The starting design is an antibody Fv modelled against a LysR family transcriptional regulator from Bacillales. All structures and binding outcomes here are computed, and none has been measured.

Target: MEIKWLKTFIIAASYENFRQASEDLFLTQPAVSKHIQRLQQELGAELFKKKGKHIALTEAGRFFLPHAQKMVRAYEEGVGNFKLWKQGYNRKLTISES

Starting design: VH: QVQLVQSGAEVKKPGSSVKVSCKASGGSSSIYIMSWVRQAPGQGLEWMGGILLFIGATNYAQKFQGRVTITADESTSTAYMELSSLRSEDTAVYYCARRVLLSGINGLDYWGRGTLVTVSS VL: DIQMTQSPSTLSASVGDRVTITCRASEGIDDNLAWYQQKPGKAPKLLIYKDSKLASGVPSRFSGSRSGTEFTLTISSLQPDDFATYYCQQQYDSPITFGGGTKVEIK

This is the structural model for those sequences.
């Protein structure tokens, strides 16, 4: 599971079609579809359904959306906090060698 | 309350580069695209490109492809636009402007005050 | 690129007048049209998005409408604060493009 698939899903969930989502994601429409397809394969469920010419979340999609948001937030906090820790560690190491 | 604070006016020579900053304050939890729009004296508005900070993706108008670089530093909530190989016709006010995603509003709802860049020999 | 043709370029009007500004897209853009107001020396301000929805704090005398690829901004009764330049903008397809602007002046 790739964090970029979750990010794509979170944004796409608010759109009526993948073309419009792709414009805001700065991705091609095939790339958006690929991210969603891979996420659905990993979850074993369809997250979107066709509604006429539009898309909409399935019940599985509505259920997963808040979880996807939590996963992305935890990932970003963990990476961000590690970068801050690493900057402090590297400064301490440099000072102790001089 | 969201505010976009831009760096100060600059005077540049032809052939040089300029880097304009745009710091966002307030509303920092929102997912947004930061766009750069310029306006030459007495002229209309021209979109140059934007960055979606959530995924770090950029998109540039083809007219500026190869001359413009848009970046962001999430730790300081600051976006940057660098325009290289400056010419006199690049003299303009450069705006940063934000479009918040997932809000239902699909327009540029917050604008910086603009940064005047003057390119003269 | 989607071209946005805005007319008129300049409009002279009196306080209380009904003002209509037109913007035509070179291609279909659905409702992906925004209107902005810009006063001299100031950044543009979002007035209308999705062709007809008022942005927060925008007076109800402003309205937007659409017929096919033709979009209209209407000010039902012009106020002194409304003398400005108005721009339409599409964001249906990259690059994002603006109309040429309409300056509304005191008659």
């Amino acid at each position: 599971m790739e964090i970029k698939w979750l990010k794509t899903f979170i944004i796409a969930a608010s759109y009526e079609n993948f073309r419009q989502a792709s414009e805001d994601l700065f991705l091609t429409q095939p790339a958006v579809s690929k991210h969603i397809q891979r996420l659905q394969q990993e979850l074993g469920a369809e997250l979107f359904k066709k509604k006429g010419k539009h898309i909409a979340l399935t019940e599985a999609g509505r259920f997963f959306l808040p979880h996807a948001q939590k996963m992305v937030r935890a990932y970003e906090e963990g990476v961000g906090n590690f970068k801050l820790w690493k900057q402090g560690y590297n400064r301490k190491l440099t000072i102790s060698e001089s | 309350q969201v505010q976009l604070v831009q760096s100060g006016a600059e005077v540049k020579k032809p052939g040089s580069s300029v880097k304009v900053s745009c710091k966002a304050s307030g509303g920092s939890s929102s997912i947004y695209i930061m766009s750069w729009v310029r306006q030459a004296p007495g002229q209309g508005l021209e979109w140059m490109g934007g960055i979606l900070l959530f995924i770090g993706a950029t998109n540039y108008a083809q007219k500026f492809q190869g001359r413009v670089t848009i970046t962001a530093d999430e730790s300081t909530s600051t976006a940057y636009m660098e325009l290289s190989s400056l010419r006199s016709e690049d003299t303009a006010v450069y705006y940063c402007a934000r479009r918040v995603l997932l809000s239902g509003i699909n327009g540029l709802d917050y604008w910086g005050r603009g940064t005047l860049v003057t390119v003269s020999s | 690129d989607i071209q946005m043709t805005q007319s008129p370029s300049t409009l002279s009007a009196s306080v209380g007048d009904r003002v209509t500004i037109t913007c035509r897209a070179s291609e279909g853009i659905d409702d992906n049209l925004a209107w902005y107001q810009q006063k001299p020396g100031k950044a543009p301000k979002l007035l209308i998005y999705k062709d007809s929805k008022l942005a927060s704090g925008v007076p109800s005398r402003f309205s937007g409408s659409r017929s096919g690829t033709e979009f209209t901004l209407t000010i039902s009764s012009l106020q002194p604060d409304d003398f400005a330049t108005y721009y339409c903008q599409q964001q249906y397809d990259s690059p994002i493009t603006f109309g040429g602007g309409t300056k509304v002046e005191i008659k």

Numbering is sequential along each chain. Heavy-chain I33, L52, A57 and N59 gather around F26 in a target loop. Heavy-chain F54 rests against the target's helical K7, I11 and V72, while heavy-chain R99 forms a salt bridge with target D24. Light-chain N32, Y92, D93 and S94 meet a polar target patch of R19, Q20 and E23.

## Candidate 1: light-chain Q91H

The Q91H substitution leaves predicted affinity about the same and is not kept. Neither side chain holds a steady target contact. The salt bridge from light-chain D93 to target R19 disappears, suggesting that this pair is dispensable.

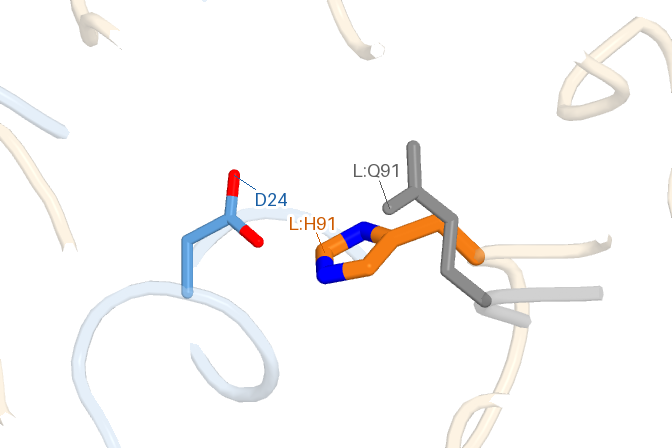
Light-chain Q91H is shown with target D24, with the old side chain gray, the new one orange and the target blue. Here and below, any dashes link polar atoms that lie close in one sampled model; the text follows the consensus of the predictions, so the two can differ.

## Candidate 2: heavy-chain L102I

Predicted affinity following L102I turns out far lower. The leucine only grazes target I10, I11 and S14, yet the variant cannot be placed reliably. Branching nearer the backbone may disturb CDR-H3, but the contacts do not explain the loss.

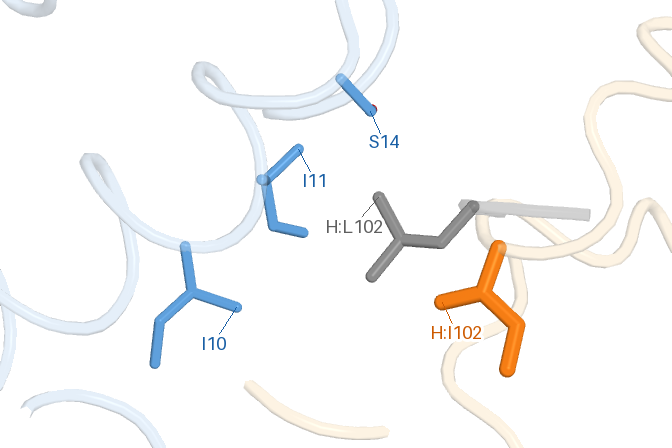
Heavy-chain L102I is overlaid on the earlier pose beside target I10, I11 and S14.

## Candidate 3: heavy-chain A57P and L101W, light-chain Y92I

For this variant, computed binding shows a large loss against the starting design. The original residues touch target F26 (A57), I11 and D24 (L101), and R19 (Y92). No dependable pose emerges, and the effects of proline's rigidity, tryptophan's bulk and the missing tyrosine ring cannot be separated.

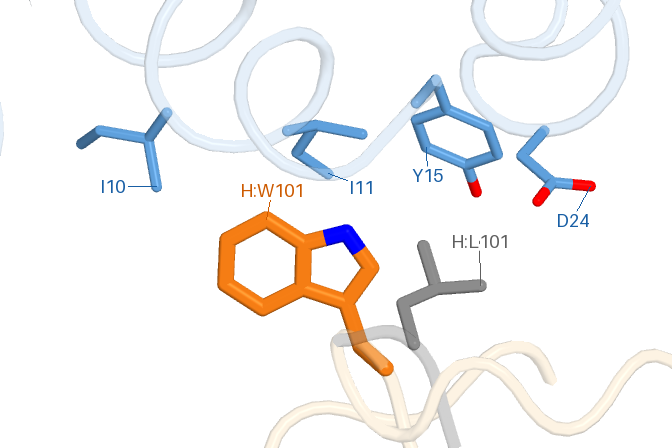
Heavy-chain L101W is overlaid on the earlier pose beside target I10, I11, Y15 and D24.

## Candidate 4: heavy-chain G50R

The G50R variant is expected to bind far worse. Glycine lies at the edge of target F26, and with arginine the complex becomes uncertain. A long, charged side chain probably lacks room here.

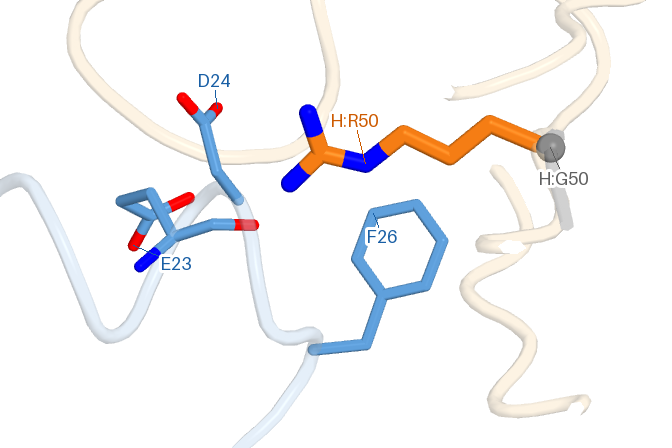
Heavy-chain G50R is overlaid on the earlier pose beside target E23, D24 and F26.

## Candidate 5: heavy-chain G50T and N59D, light-chain Y92F

According to the prediction, these substitutions make the binder far worse at holding the target. The heavy-chain changes add bulk and charge beside target F26, while Y92F removes a hydroxyl from the residue lying against target R19. Disturbed packing around F26 is plausible, but there is no reliable pose to check.

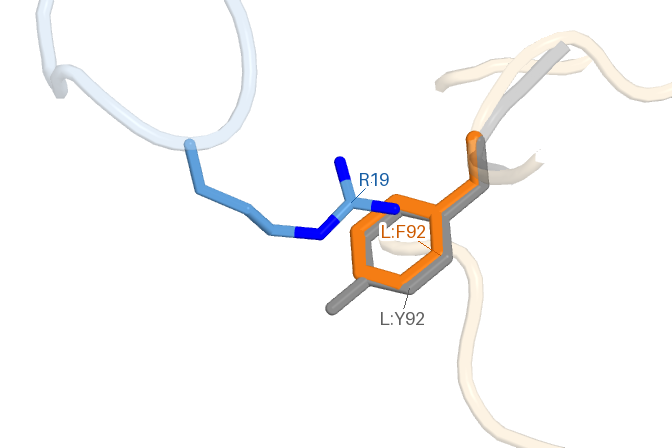
Light-chain Y92F is overlaid on the earlier pose beside target R19.

## Candidate 6: heavy-chain S30R and A57T, light-chain N32H

Together, these substitutions greatly boost predicted affinity, and all three are carried forward. Heavy-chain R30 forms a salt bridge with target E76 where serine has no steady contact, though it also approaches the like-charged target R73. Heavy-chain T57 keeps alanine's contact with target F26, reaches L27 and hydrogen-bonds to the L25 backbone, as a small hydroxyl-bearing side chain can. Light-chain H32 trades a hydrogen bond to target Q20 for packing.

Elsewhere, heavy-chain I31 gains target I11 and heavy-chain I55 loses target L25. No single substitution can take the credit.

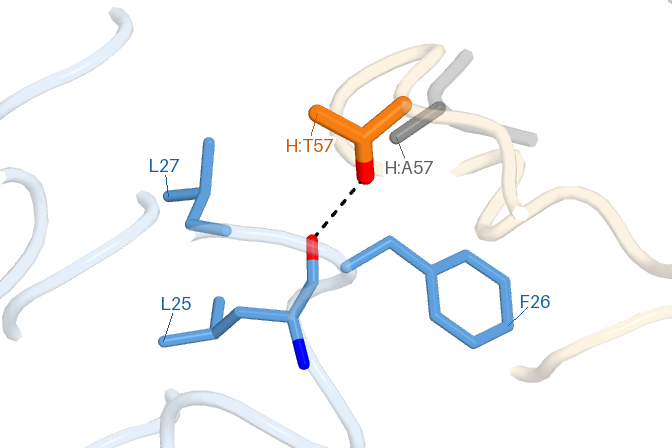
Heavy-chain A57T is shown with target L25, F26 and L27.

## Candidate 7: heavy-chain I55L

Modelled affinity following I55L turns out higher, and leucine is kept. Isoleucine lies against target K7, whereas leucine reaches both K4 and K7. Its more distant branch may better fit the lysines' hydrocarbon stems. The gain comes despite lost packing of heavy-chain F54 and L101 against target I10 and I11, respectively.

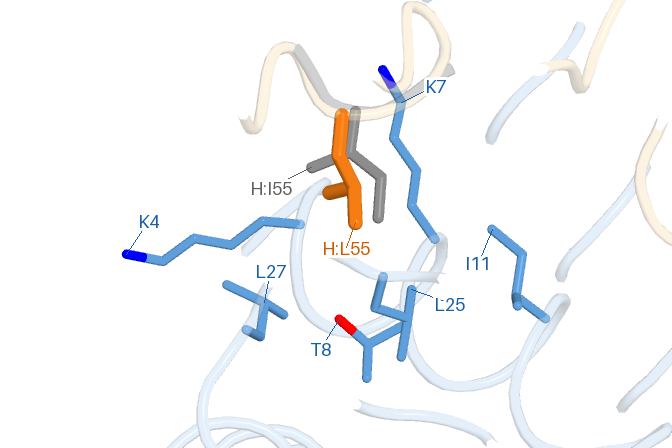
Heavy-chain I55L is shown with target residues including K4, K7 and L25.

## Candidate 8: heavy-chain I33Y, G50L and F54W

The computed result for this trio is a large loss in binding relative to the best design so far. Heavy-chain W54 adds packing against target I10 and a hydrogen bond to E76, and heavy-chain L50 settles against target F26. However, heavy-chain Y33 only skims target D24 and F26, where isoleucine packs, and light-chain S94 loses its hydrogen bonds to target E23. The added bulk may shift the binder away from that polar anchor.

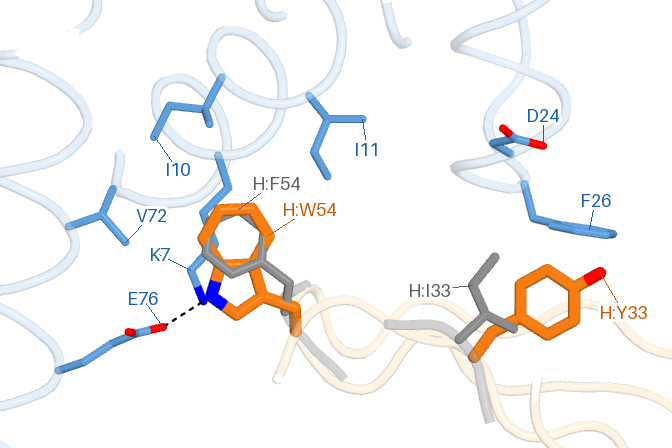
Heavy-chain F54W and I33Y are shown with target K7, I10, I11, D24, F26, V72 and E76.

## Candidate 9: heavy-chain T58P and R99I, light-chain D93S

This variant is predicted to bind far worse. R99I and D93S remove the charges that pair with target D24 and R19, and T58P constrains the backbone near target F26. No trustworthy pose results. Candidate 1 tolerates losing the R19 bridge, so suspicion leans toward the heavy-chain changes.

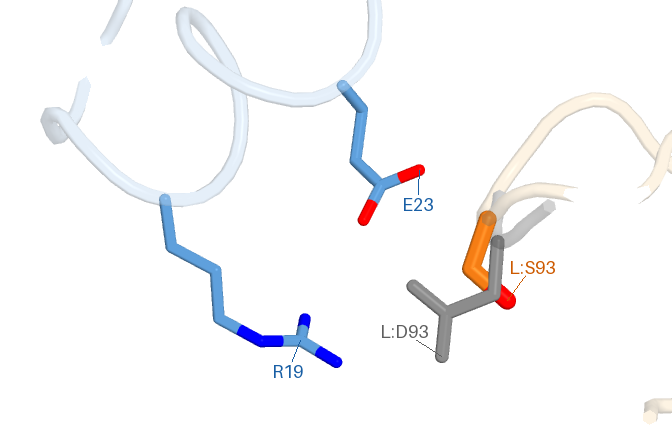
Light-chain D93S is overlaid on the earlier pose beside target R19 and E23.

## Candidate 10: heavy-chain T57W

According to the prediction, T57W greatly weakens the binder's hold. Threonine fits against target F26 and L27 and hydrogen-bonds to the L25 backbone. Tryptophan lacks the hydroxyl and is probably too large, although its placement is unresolved.

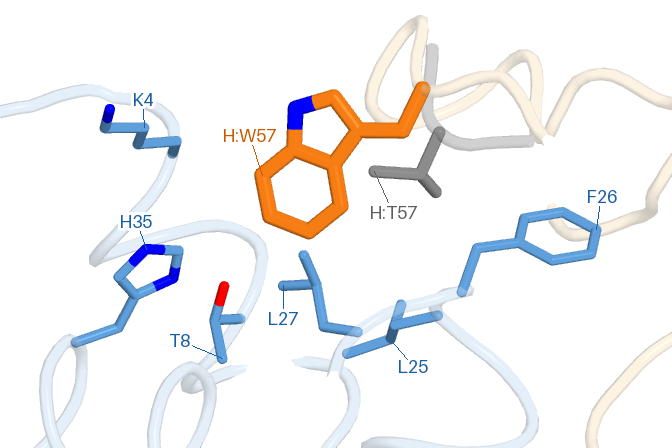
Heavy-chain T57W is shown with target residues including L25, F26 and L27.

## Candidate 11: heavy-chain I51Y, L55I and L101S

These substitutions severely compromise predicted affinity. I51Y enlarges a residue at the fringe of target F26, L55I reverses an earlier gain, and L101S shortens a side chain resting on target D24. The new contacts are uncertain, and any of the three may contribute.

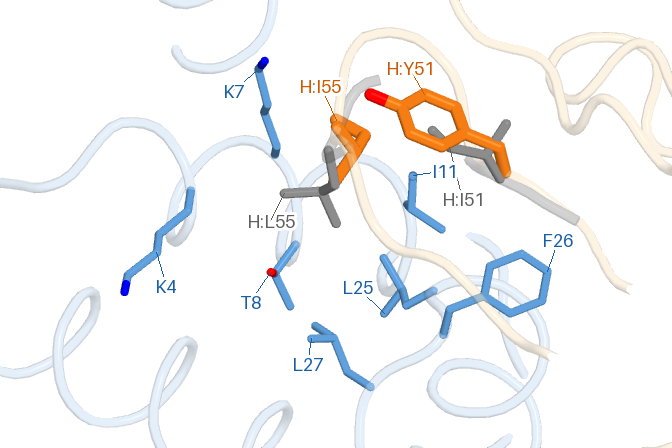
Heavy-chain L55I and I51Y are overlaid on the earlier pose with target residues including K4, K7 and F26.

## Candidate 12: heavy-chain T57F, R99Y and L102Y

Computed affinity after these substitutions turns out far lower. They remove the hydroxyl near target L25 and the charge facing target D24, and put a ring beside target I11, S14 and Y15. The variant finds no convincing pose, echoing the losses from single substitutions at heavy-chain 57 and 102.

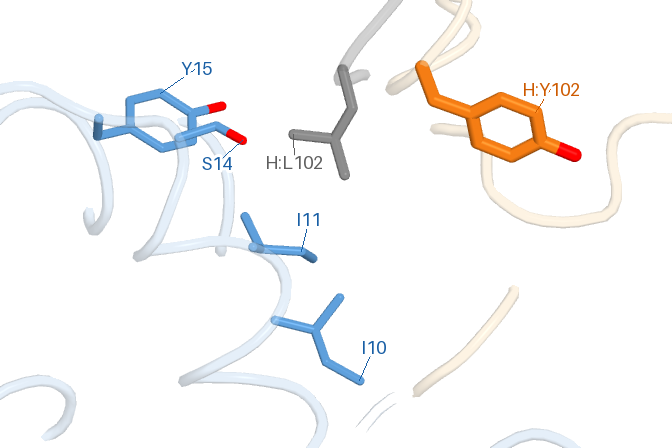
Heavy-chain L102Y is overlaid on the earlier pose beside target I10, I11, S14 and Y15.

## Candidate 13: heavy-chain L53P

For L53P, modelled binding shows a gain over the best design so far, and proline is kept. Neither residue steadily touches the target. However, heavy-chain L55 now reaches target L25, and like-charge pairings disappear between heavy-chain R30 and target R73, and between heavy-chain E74 and target E76. Proline may act indirectly by setting the shape of CDR-H2.

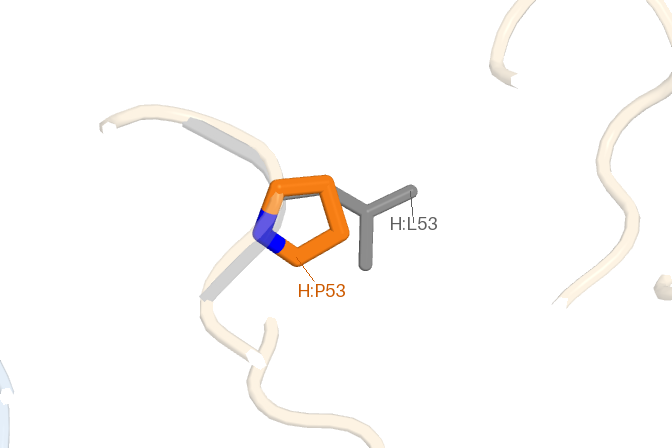
Heavy-chain L53P is shown with no target residue near enough to draw.

## Candidate 14: heavy-chain G50N, light-chain Y92W and S94P

This variant is expected to bind far worse. Heavy-chain N50 meets target F26 more fully than glycine, and light-chain W92 preserves tyrosine's contacts with target R19. Light-chain P94, with neither a hydroxyl nor a backbone NH, loses serine's hydrogen bonds to target E23. That is a likely cause, though it is not tested alone.

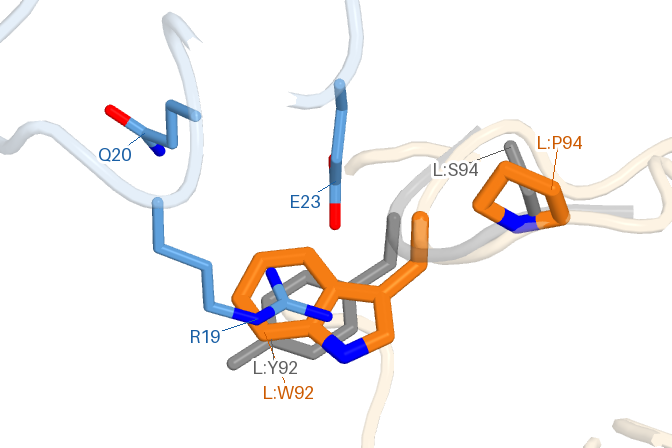
Light-chain Y92W and S94P are shown with target R19, Q20 and E23.

## Candidate 15: heavy-chain L55A

By the prediction, L55A makes the binder worse at holding the target, so leucine stays. Leucine spans target K4, K7 and L25, while alanine merely brushes K7. A methyl group appears too short to cover this surface.

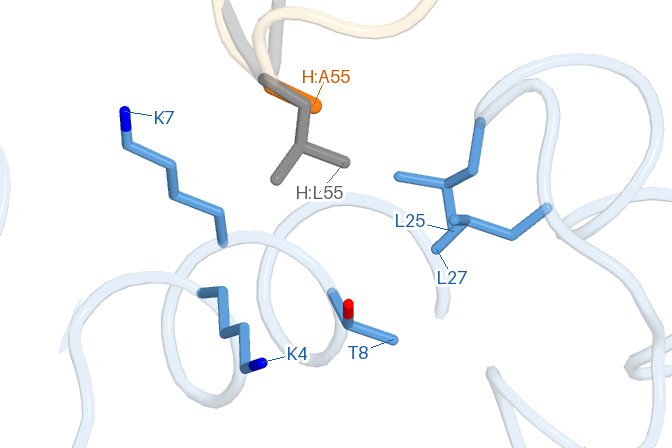
Heavy-chain L55A is shown with target K4, K7, T8, L25 and L27.

## The final design and what the target favors

The best design overall is candidate 13: VH: QVQLVQSGAEVKKPGSSVKVSCKASGGSSRIYIMSWVRQAPGQGLEWMGGILPFLGTTNYAQKFQGRVTITADESTSTAYMELSSLRSEDTAVYYCARRVLLSGINGLDYWGRGTLVTVSS VL: DIQMTQSPSTLSASVGDRVTITCRASEGIDDHLAWYQQKPGKAPKLLIYKDSKLASGVPSRFSGSRSGTEFTLTISSLQPDDFATYYCQQQYDSPITFGGGTKVEIK

It carries heavy-chain S30R, L53P, I55L and A57T with light-chain N32H. Its interface is confidently modelled, and its predicted binding is far better than at the start.

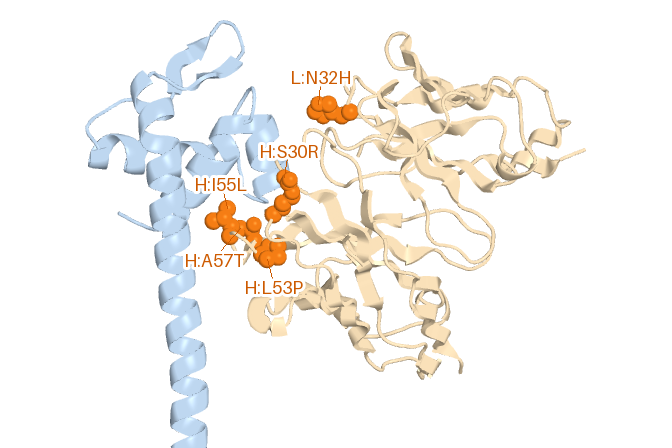
The final complex shows the target in pale blue, the binder in pale orange and the changed side chains as orange spheres.

The predictions favor close packing around target L25, F26 and L27, supplied by heavy-chain I33, L52, N59 and a small hydrogen-bonding threonine at 57. Against target K4, K7, I11 and V72, they favor a hydrophobic heavy-chain surface of I31, aromatic F54 and leucine at 55, with proline at 53 just outside the interface.

The polar anchors are a positive charge at heavy-chain 99 for target D24, light-chain S94 for target E23, and the backbone of light-chain Y92 for target R19, alongside light-chain H32 packing against target Q20. The salt bridges from heavy-chain R30 and light-chain D93 are not among the final model's steady contacts.

The predictions argue against shortening heavy-chain 55, placing aromatics at 57 or replacing L102. Every candidate that replaces heavy-chain G50, R99 or L101, or light-chain Y92 or S94, also fares far worse, although among these only G50 is changed alone. Extra contacts from larger side chains bring no predicted benefit when the hydrogen bonds to target E23 are lost.